Engineer: The target is a CpXC domain-containing protein from Chloroflexota, possibly just one domain of it. Its sequence is MIRVTCFRCRRRFELDPVWVGVELQRQRSRGKSPRHFQAHCPACRAINKISVDEMRKDLEAVSEAIAAALAQQEGAEPAPDSPQPSTAS

The starting design, a 92-residue minibinder, is SRRWEEFYRRWERFQDRRTAAARALIRRLRSQGLSKREIRRRVRANIRPRLRRFFYRVARDLGFSEARFFDEHFETLFDFLRDDVEDFIERN

Predicted starting complex, target first:
Amino acid sequence: MIRVTCFRCRRRFELDPVWVGVELQRQRSRGKSPRHFQAHCPACRAINKISVDEMRKDLEAVSEAIAAALAQQEGAEPAPDSPQPSTAS
Amino acid sequence: SRRWEEFYRRWERFQDRRTAAARALIRRLRSQGLSKREIRRRVRANIRPRLRRFFYRVARDLGFSEARFFDEHFETLFDFLRDDVEDFIERN
Repeated sequence: MIRVTCFRCRRRFELDPVWVGVELQRQRSRGKSPRHFQAHCPACRAINKISVDEMRKDLEAVSEAIAAALAQQEGAEPAPDSPQPSTAS
Repeated sequence: SRRWEEFYRRWERFQDRRTAAARALIRRLRSQGLSKREIRRRVRANIRPRLRRFFYRVARDLGFSEARFFDEHFETLFDFLRDDVEDFIERN
């Protein structure tokens, strides 16, 4: 899990690195090259910036799961934008 | 909540539209011979008032306090829009 401390309310929340990796690939397929990931604080709703470079090791650790999730999406109907799954810690 | 989910959806679509519009502006300014420094300046000046109008419209439509909402989020969202176009300017 990727741990985030909200810049506004200072509460900690976690992001699923598989979901993050799939979302980053979706943005890249739309022609974007994001340097930061947008994450919503579940408590105060503020949009937080998380450096993609700082998440690199977490994403690499689940790279096979990301690839599997992407392969499943290619064989299924395209879903609309998925809401952010997250839990406050 | 429904208001925040709707805000996030409007923000994503606004961000996509602004990125596409900024790329078109960058192509036009480059064809006019402007330097990357001047293109960056004009693109940022183009984005800022449109982001402000987006905030006013969203706050009105969804019932957020305009002043508080603006103070808490504007610079972070401006940074996202800026980051979206910087790679395009540098690559092209």

Where do they meet?

Analyst: The binder's first and third helices lie against the target's strands around Gln38 and Ile47, and reach a neighboring helix and loops rich in arginine and lysine. All structures and binding outcomes here come from computation, not measurement.

Engineer: With the starting design as the reference, what does Glu72→Leu/Phe80→Arg do?

Analyst: In the third helix, Glu72 forms a salt bridge with target Arg8, and Phe80 lies against target His36, Phe37, Gln38, Ile47 and Lys49. The calculation disfavors the pair, and no reliable pose emerges. Losing a salt bridge and putting a positive charge near Lys49 could each contribute.

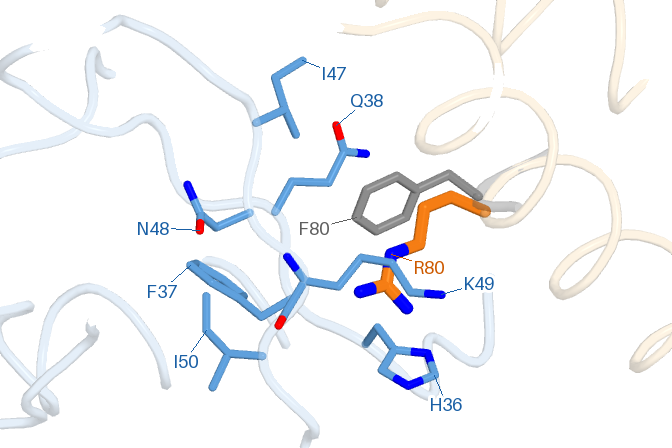
Phe80→Arg overlaid on the reference pose near target His36, Phe37, Gln38, Ile47 and Lys49, with the old side chain gray, the new one orange and target residues blue. Each close-up shows one of several predicted models, with close polar atoms joined by dashes; only those that persist from model to model count as bonds in the text.

Engineer: What about Gln15→Asn/Arg23→Lys, in the first helix?

Analyst: Gln15 hydrogen-bonds to target Gln38, while Arg23 grazes target Gly31. This variant is disfavored, with its placement uncertain. The shorter amide might suit Gln38 less well, but the effects cannot be separated.

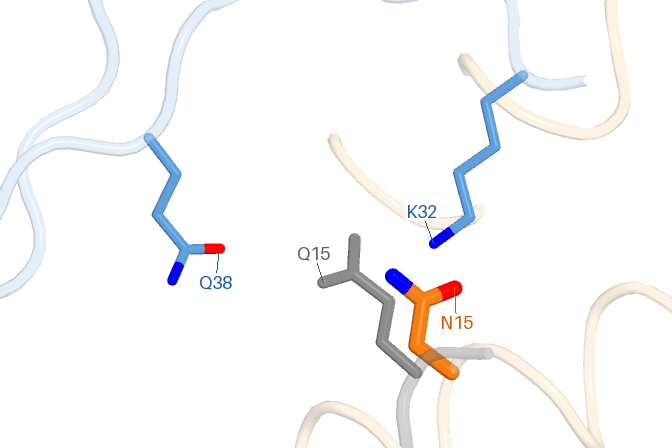
Gln15→Asn beside target Lys32 and Gln38.

Engineer: And His73→Phe on its own?

Analyst: His73, in the third helix, rests on target Ala46. The calculation disfavors phenylalanine and gives no dependable pose. A larger ring unable to hydrogen-bond may fit this part of the strand poorly.

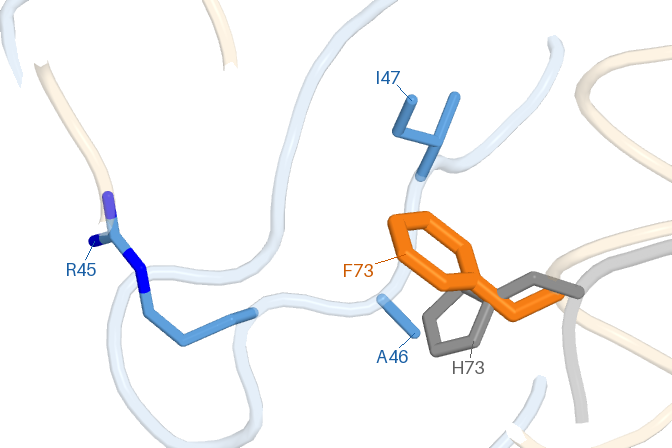
His73→Phe with target Arg45, Ala46 and Ile47.

Engineer: How does Ser1→Asp/Asp84→Asn fare?

Analyst: Ser1, at the binder's tip, brushes target Arg45, and Asp84, in the third helix, brushes target Lys32. The pair is favored and becomes the reference. Asp1 forms a salt bridge with Arg45, and Asn84 settles against Lys32. Either contact could explain the gain.

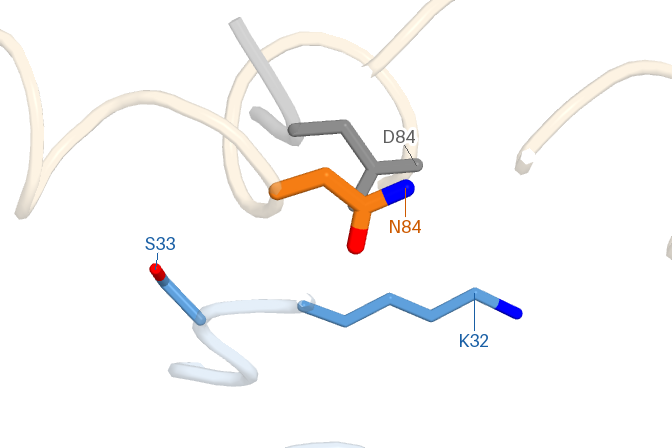
Asp84→Asn next to target Lys32 and Ser33.

Engineer: Next is Glu66→Leu/Phe80→Tyr.

Analyst: Glu66, in the third helix, has no lasting target contact, whereas Phe80 covers the strands from target His36 to Lys49. The calculation strongly disfavors this round, leaving the pose unresolved. Tyrosine's hydroxyl may disturb the ring's fit, though Leu66 could also matter.

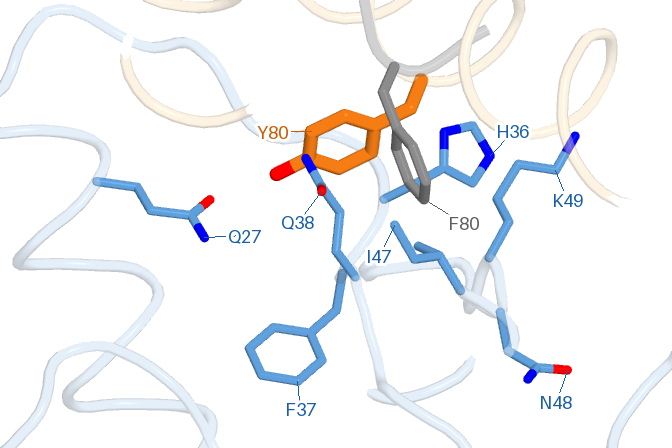
Phe80→Tyr overlaid on the reference pose, with target His36, Phe37, Gln38, Ile47 and Lys49.

Engineer: What happens with Glu90→Gln?

Analyst: Glu90 sits near the end of the third helix, without a persistent target contact. Glutamine is favored, so this is the new reference. It makes no lasting contact either, and the interface does not explain the result.

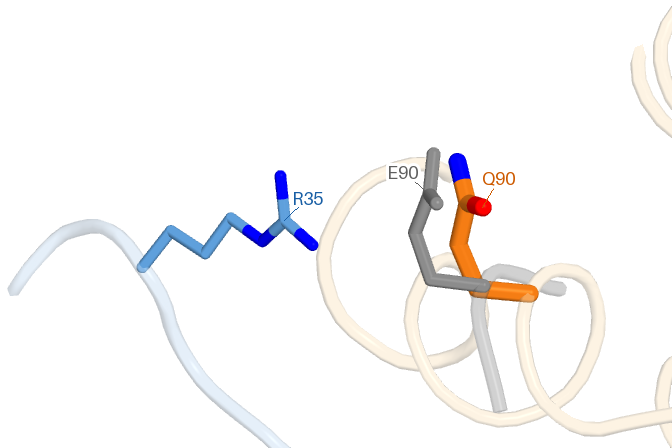
Glu90→Gln, shown with target Arg35.

Engineer: And Asp1→Gln/Phe80→Tyr?

Analyst: In the current reference, Asp1 only skims target Arg45, and Phe80 keeps its place on the strands. The combination is heavily disfavored, with no trustworthy pose. Two large setbacks share Tyr80, which casts suspicion on it without isolating it.

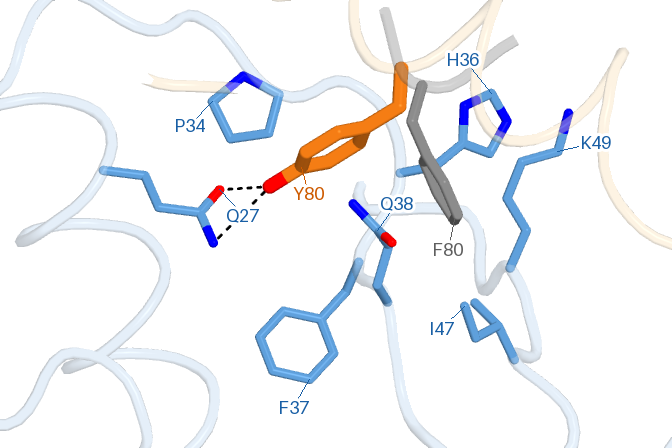
Phe80→Tyr among target His36, Phe37, Gln38, Ile47 and Lys49.

Engineer: Asp16→Glu keeps the charge. What comes of it?

Analyst: From the first helix, Asp16 forms salt bridges with target Arg30 and Lys32. The calculation strongly disfavors glutamate and cannot place the binder confidently. The extra methylene probably carries the carboxylate out of position, suggesting that reach matters here as well as charge.

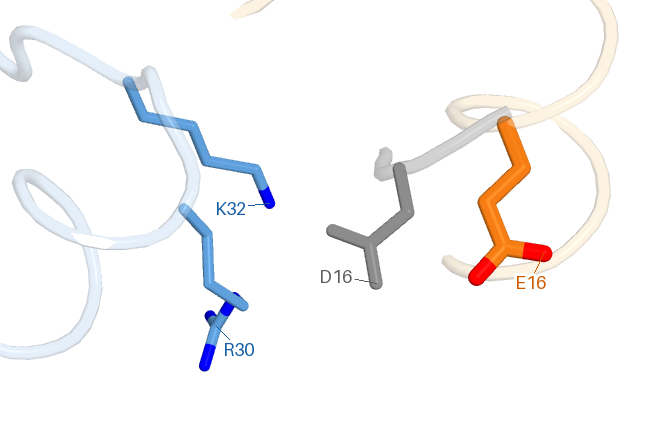
Asp16→Glu with target Arg30 and Lys32.

Engineer: What of Trp11→Phe/Leu77→Pro?

Analyst: Trp11, in the first helix, hydrogen-bonds to target Gln38, and Leu77, in the third, leans on target Ile47. Together the substitutions are sharply disfavored, and no convincing pose remains. Phenylalanine lacks the indole's hydrogen-bond donor and proline tends to break helices, so either could be responsible.

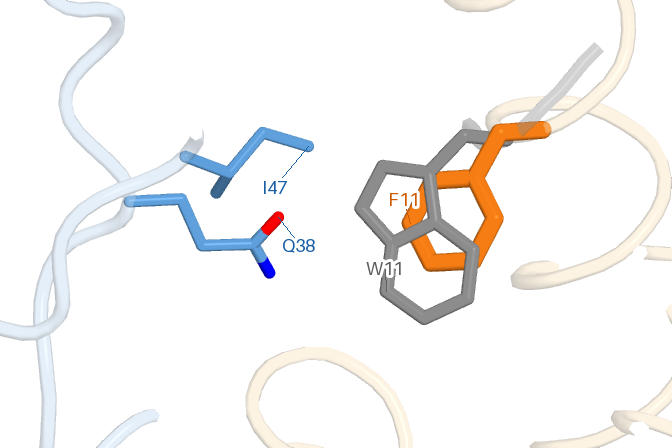
Trp11→Phe overlaid on the reference pose, with target Gln38 and Ile47.

Engineer: How about Trp4→Glu?

Analyst: Trp4, early in the first helix, lies against target Arg45. Glutamate is disfavored by a wide margin, without a reliable pose. Although it could pair with arginine, that apparently cannot replace a broad aromatic face against the long, positively charged side chain.

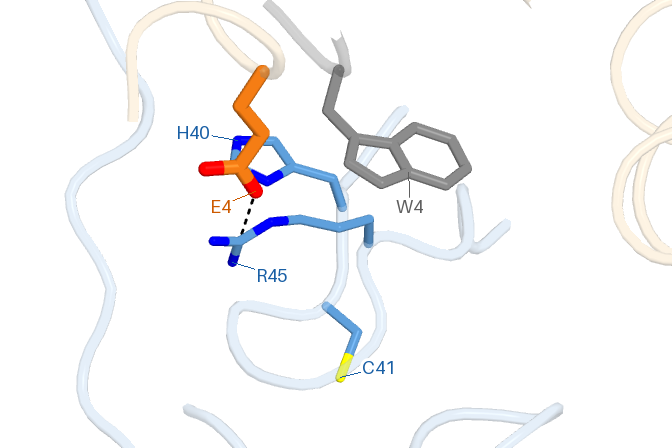
Trp4→Glu near target His40, Cys41 and Arg45.

Engineer: And Leu77→Ala?

Analyst: Leu77 provides nonpolar contact with target Ile47. The calculation disfavors alanine, which seems too short to maintain that contact. Elsewhere, binder Glu5 and Tyr8 lose polar links to target Arg45, while binder Asp83 gains contacts with target Pro34, Arg35 and His36. This suggests that leucine helps seat the wider interface.

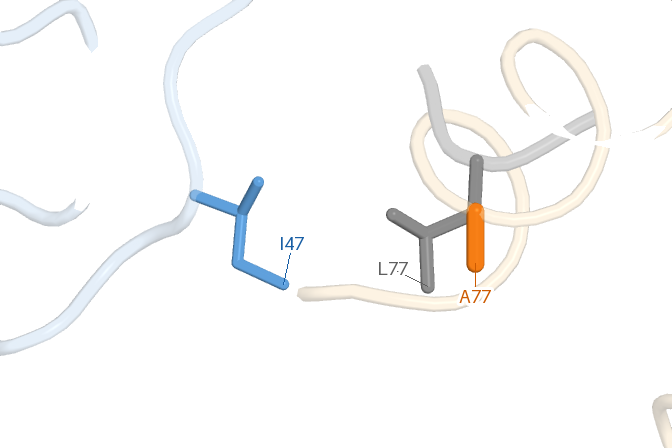
Leu77→Ala opposite target Ile47.

Engineer: What does Thr19→Asp/Phe80→His give?

Analyst: Thr19, in the first helix, lightly touches target Gly31 and Lys32, and Phe80 spans the strands. This pair is strongly disfavored, its pose undetermined. A smaller, more polar ring may cover target Phe37 and Ile47 poorly, but Asp19's share is unknown.

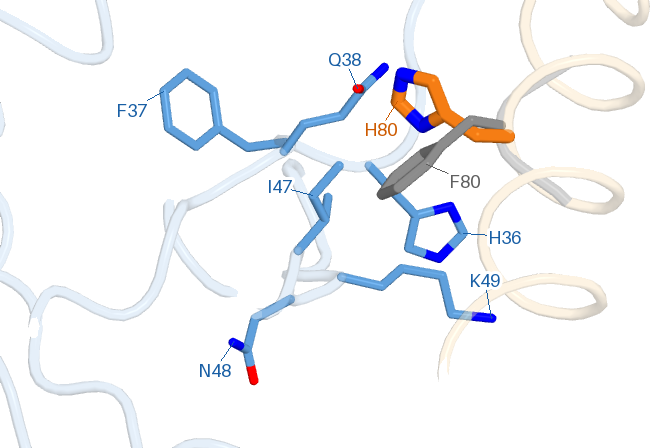
Phe80→His overlaid on the reference pose, with target His36, Phe37, Gln38, Ile47 and Lys49.

Engineer: Now Arg23→Lys/Arg30→Lys, both in the binder's first helix.

Analyst: Arg23 now hydrogen-bonds to the backbone of target Gly31, and the binder's Arg30 has no stable contact. The calculation favors the pair, making it the reference. Lys23 keeps the backbone bond, and Lys30 stays clear of the target. Binder Thr19 gains contact with target Lys32, while binder Tyr8 loses a hydrogen bond to target Arg45. These shifts offer no clear explanation, but Lys23 is evidently tolerated here, despite the earlier result alongside Asn15.

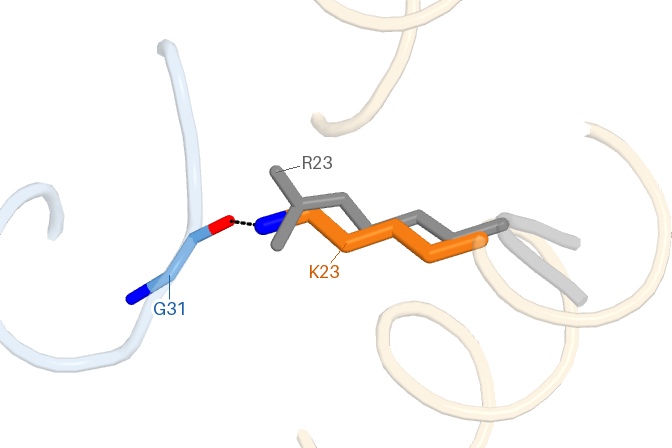
Arg23→Lys by target Gly31.

Engineer: And Glu12→Asp/Phe80→Tyr?

Analyst: Glu12, in the first helix, forms salt bridges with target Arg26 and Arg30 and hydrogen-bonds to target Gln27, though target Glu23 and Asp81 bring like charges close. Phe80 still covers the strands. The variant is strongly disfavored.

Asp12 retains only the Arg30 bridge. Tyr80 leaves target His36 and Phe37 and hydrogen-bonds to the backbone of target Ile47, Asn48 and Lys49. Binder Asp79 loses its bridge to Lys49 and Asn84 its contact with target Lys32, while binder Asp83 and Asp87 gain packing against target His36 and Arg35, respectively. Shorter reach and a displaced ring may both outweigh the new contacts.

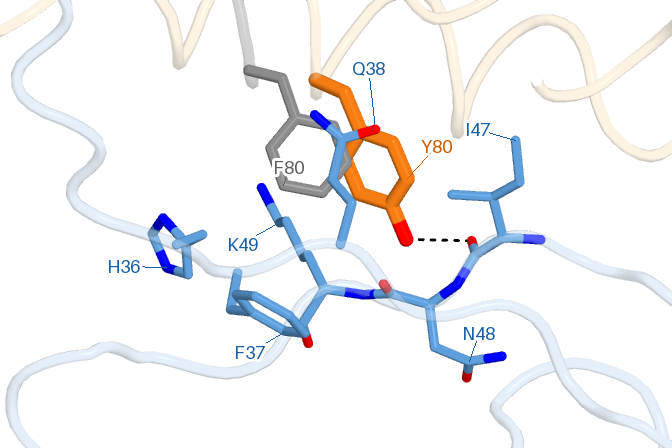
Phe80→Tyr with target His36, Phe37, Gln38, Ile47, Asn48 and Lys49.

Engineer: What about Gln15→Asp/His73→Gln?

Analyst: Gln15 hydrogen-bonds to target Gln38, and His73 rests on target Ala46 and Ile47. The calculation is essentially indifferent, so the reference stays. Asp15 keeps the Gln38 bond and adds a salt bridge with target Lys32, so a short side chain can serve there. Gln73 touches Ile47 and hydrogen-bonds to its backbone, and binder Trp11 gains packing on Gln38. However, binder Glu12 loses its links to target Gln27 and Arg30, and Asn84 loses a bond to target Ser33. Gains and losses plausibly cancel.

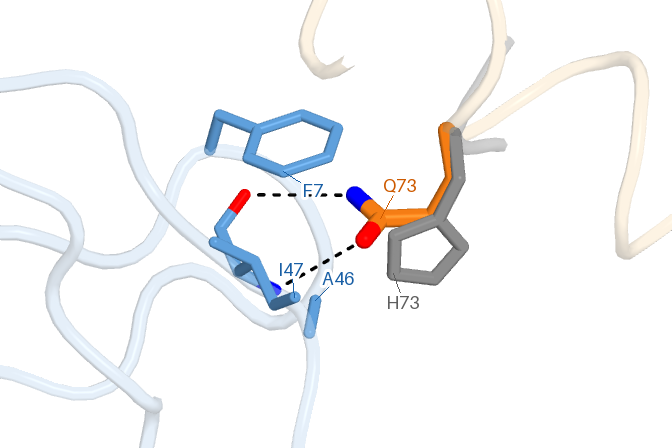
His73→Gln near target Phe7, Ala46 and Ile47.

Engineer: How does Phe7→Ser/Asn84→Asp compare?

Analyst: The binder's Phe7, in the first helix, presses on target Ile47. Asn84 lies against target Lys32 and hydrogen-bonds through its backbone to target Ser33. The pair is heavily disfavored and yields no dependable pose. Serine probably leaves Ile47 less covered, but Asp84 also reverses part of an earlier favored pair, so the cause is ambiguous.

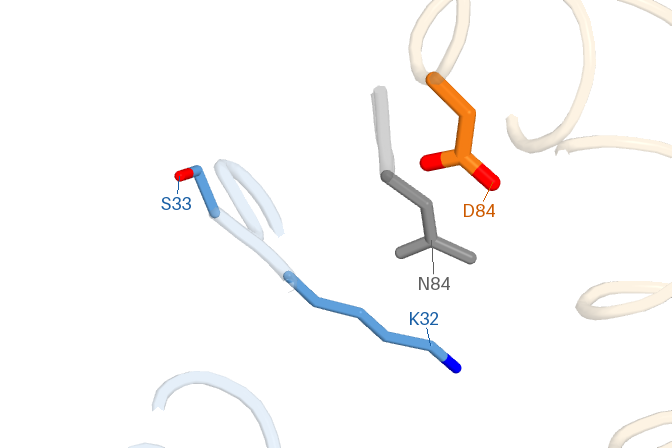
Asn84→Asp beside target Lys32 and Ser33.

Engineer: And Asp83→Leu?

Analyst: Asp83, in the third helix, rests on target Arg35 and hydrogen-bonds to the backbone of Arg35 and His36, as well as to the His36 side chain. The calculation disfavors leucine. It only grazes target Ser33 and His36, and binder Asn84 loses a bond to Ser33. The likely reason is that a hydrocarbon cannot replace the carboxylate's hydrogen bonds.

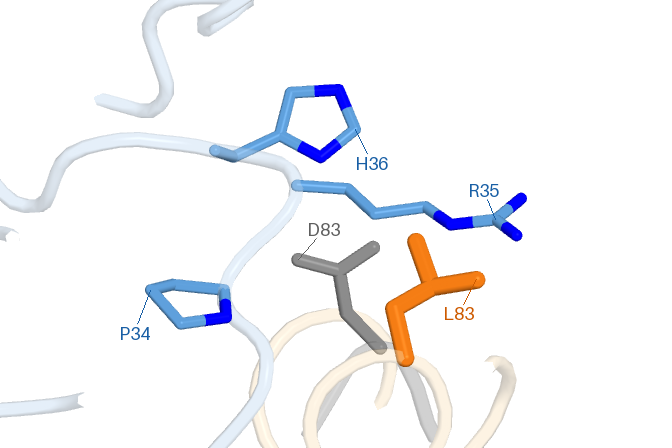
Asp83→Leu with target Pro34, Arg35 and His36.

Engineer: Which design is best overall?

Analyst: The one carrying Ser1→Asp/Arg23→Lys/Arg30→Lys/Asp84→Asn/Glu90→Gln. The calculation strongly favors it over the start and models its interface confidently. Its sequence is DRRWEEFYRRWERFQDRRTAAAKALIRRLKSQGLSKREIRRRVRANIRPRLRRFFYRVARDLGFSEARFFDEHFETLFDFLRDNVEDFIQRN

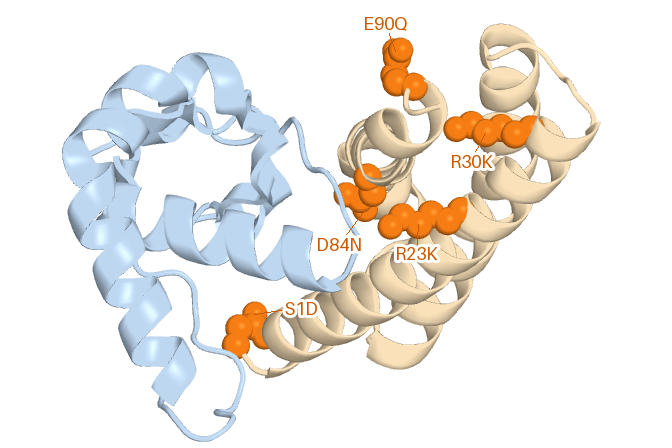
The final complex, with the target pale blue, the binder pale orange and side chains that differ from the start as orange spheres.

Engineer: So what does this target want from a binder?

Analyst: The predictions favor aromatic and nonpolar cover for its strands: binder Phe7, Tyr8, Leu77 and Phe80 around target Ile47, and Trp4 against target Arg45. Single substitutions support a large side chain at binder positions 4 and 77. Every replacement of Phe80 is disfavored, though always alongside another change.

Around that center, they favor polar groups with suitable reach. Binder Asp16 meets target Arg30 and Lys32, Asp83 bonds to the backbone of target Arg35 and His36, and Trp11 and Gln15 bond to target Gln38. Binder Glu12, Glu72, Asp79 and Asp87 pair with target Arg26, Arg8, Lys49 and Arg35, respectively. Positions 15 and 73 accept aspartate and glutamine together.

The predictions argue against shrinking the nonpolar contacts, lengthening Asp16, or putting hydrophobic residues at 73 and 83. The favored changes lie at or beyond the interface's rim and leave its center intact.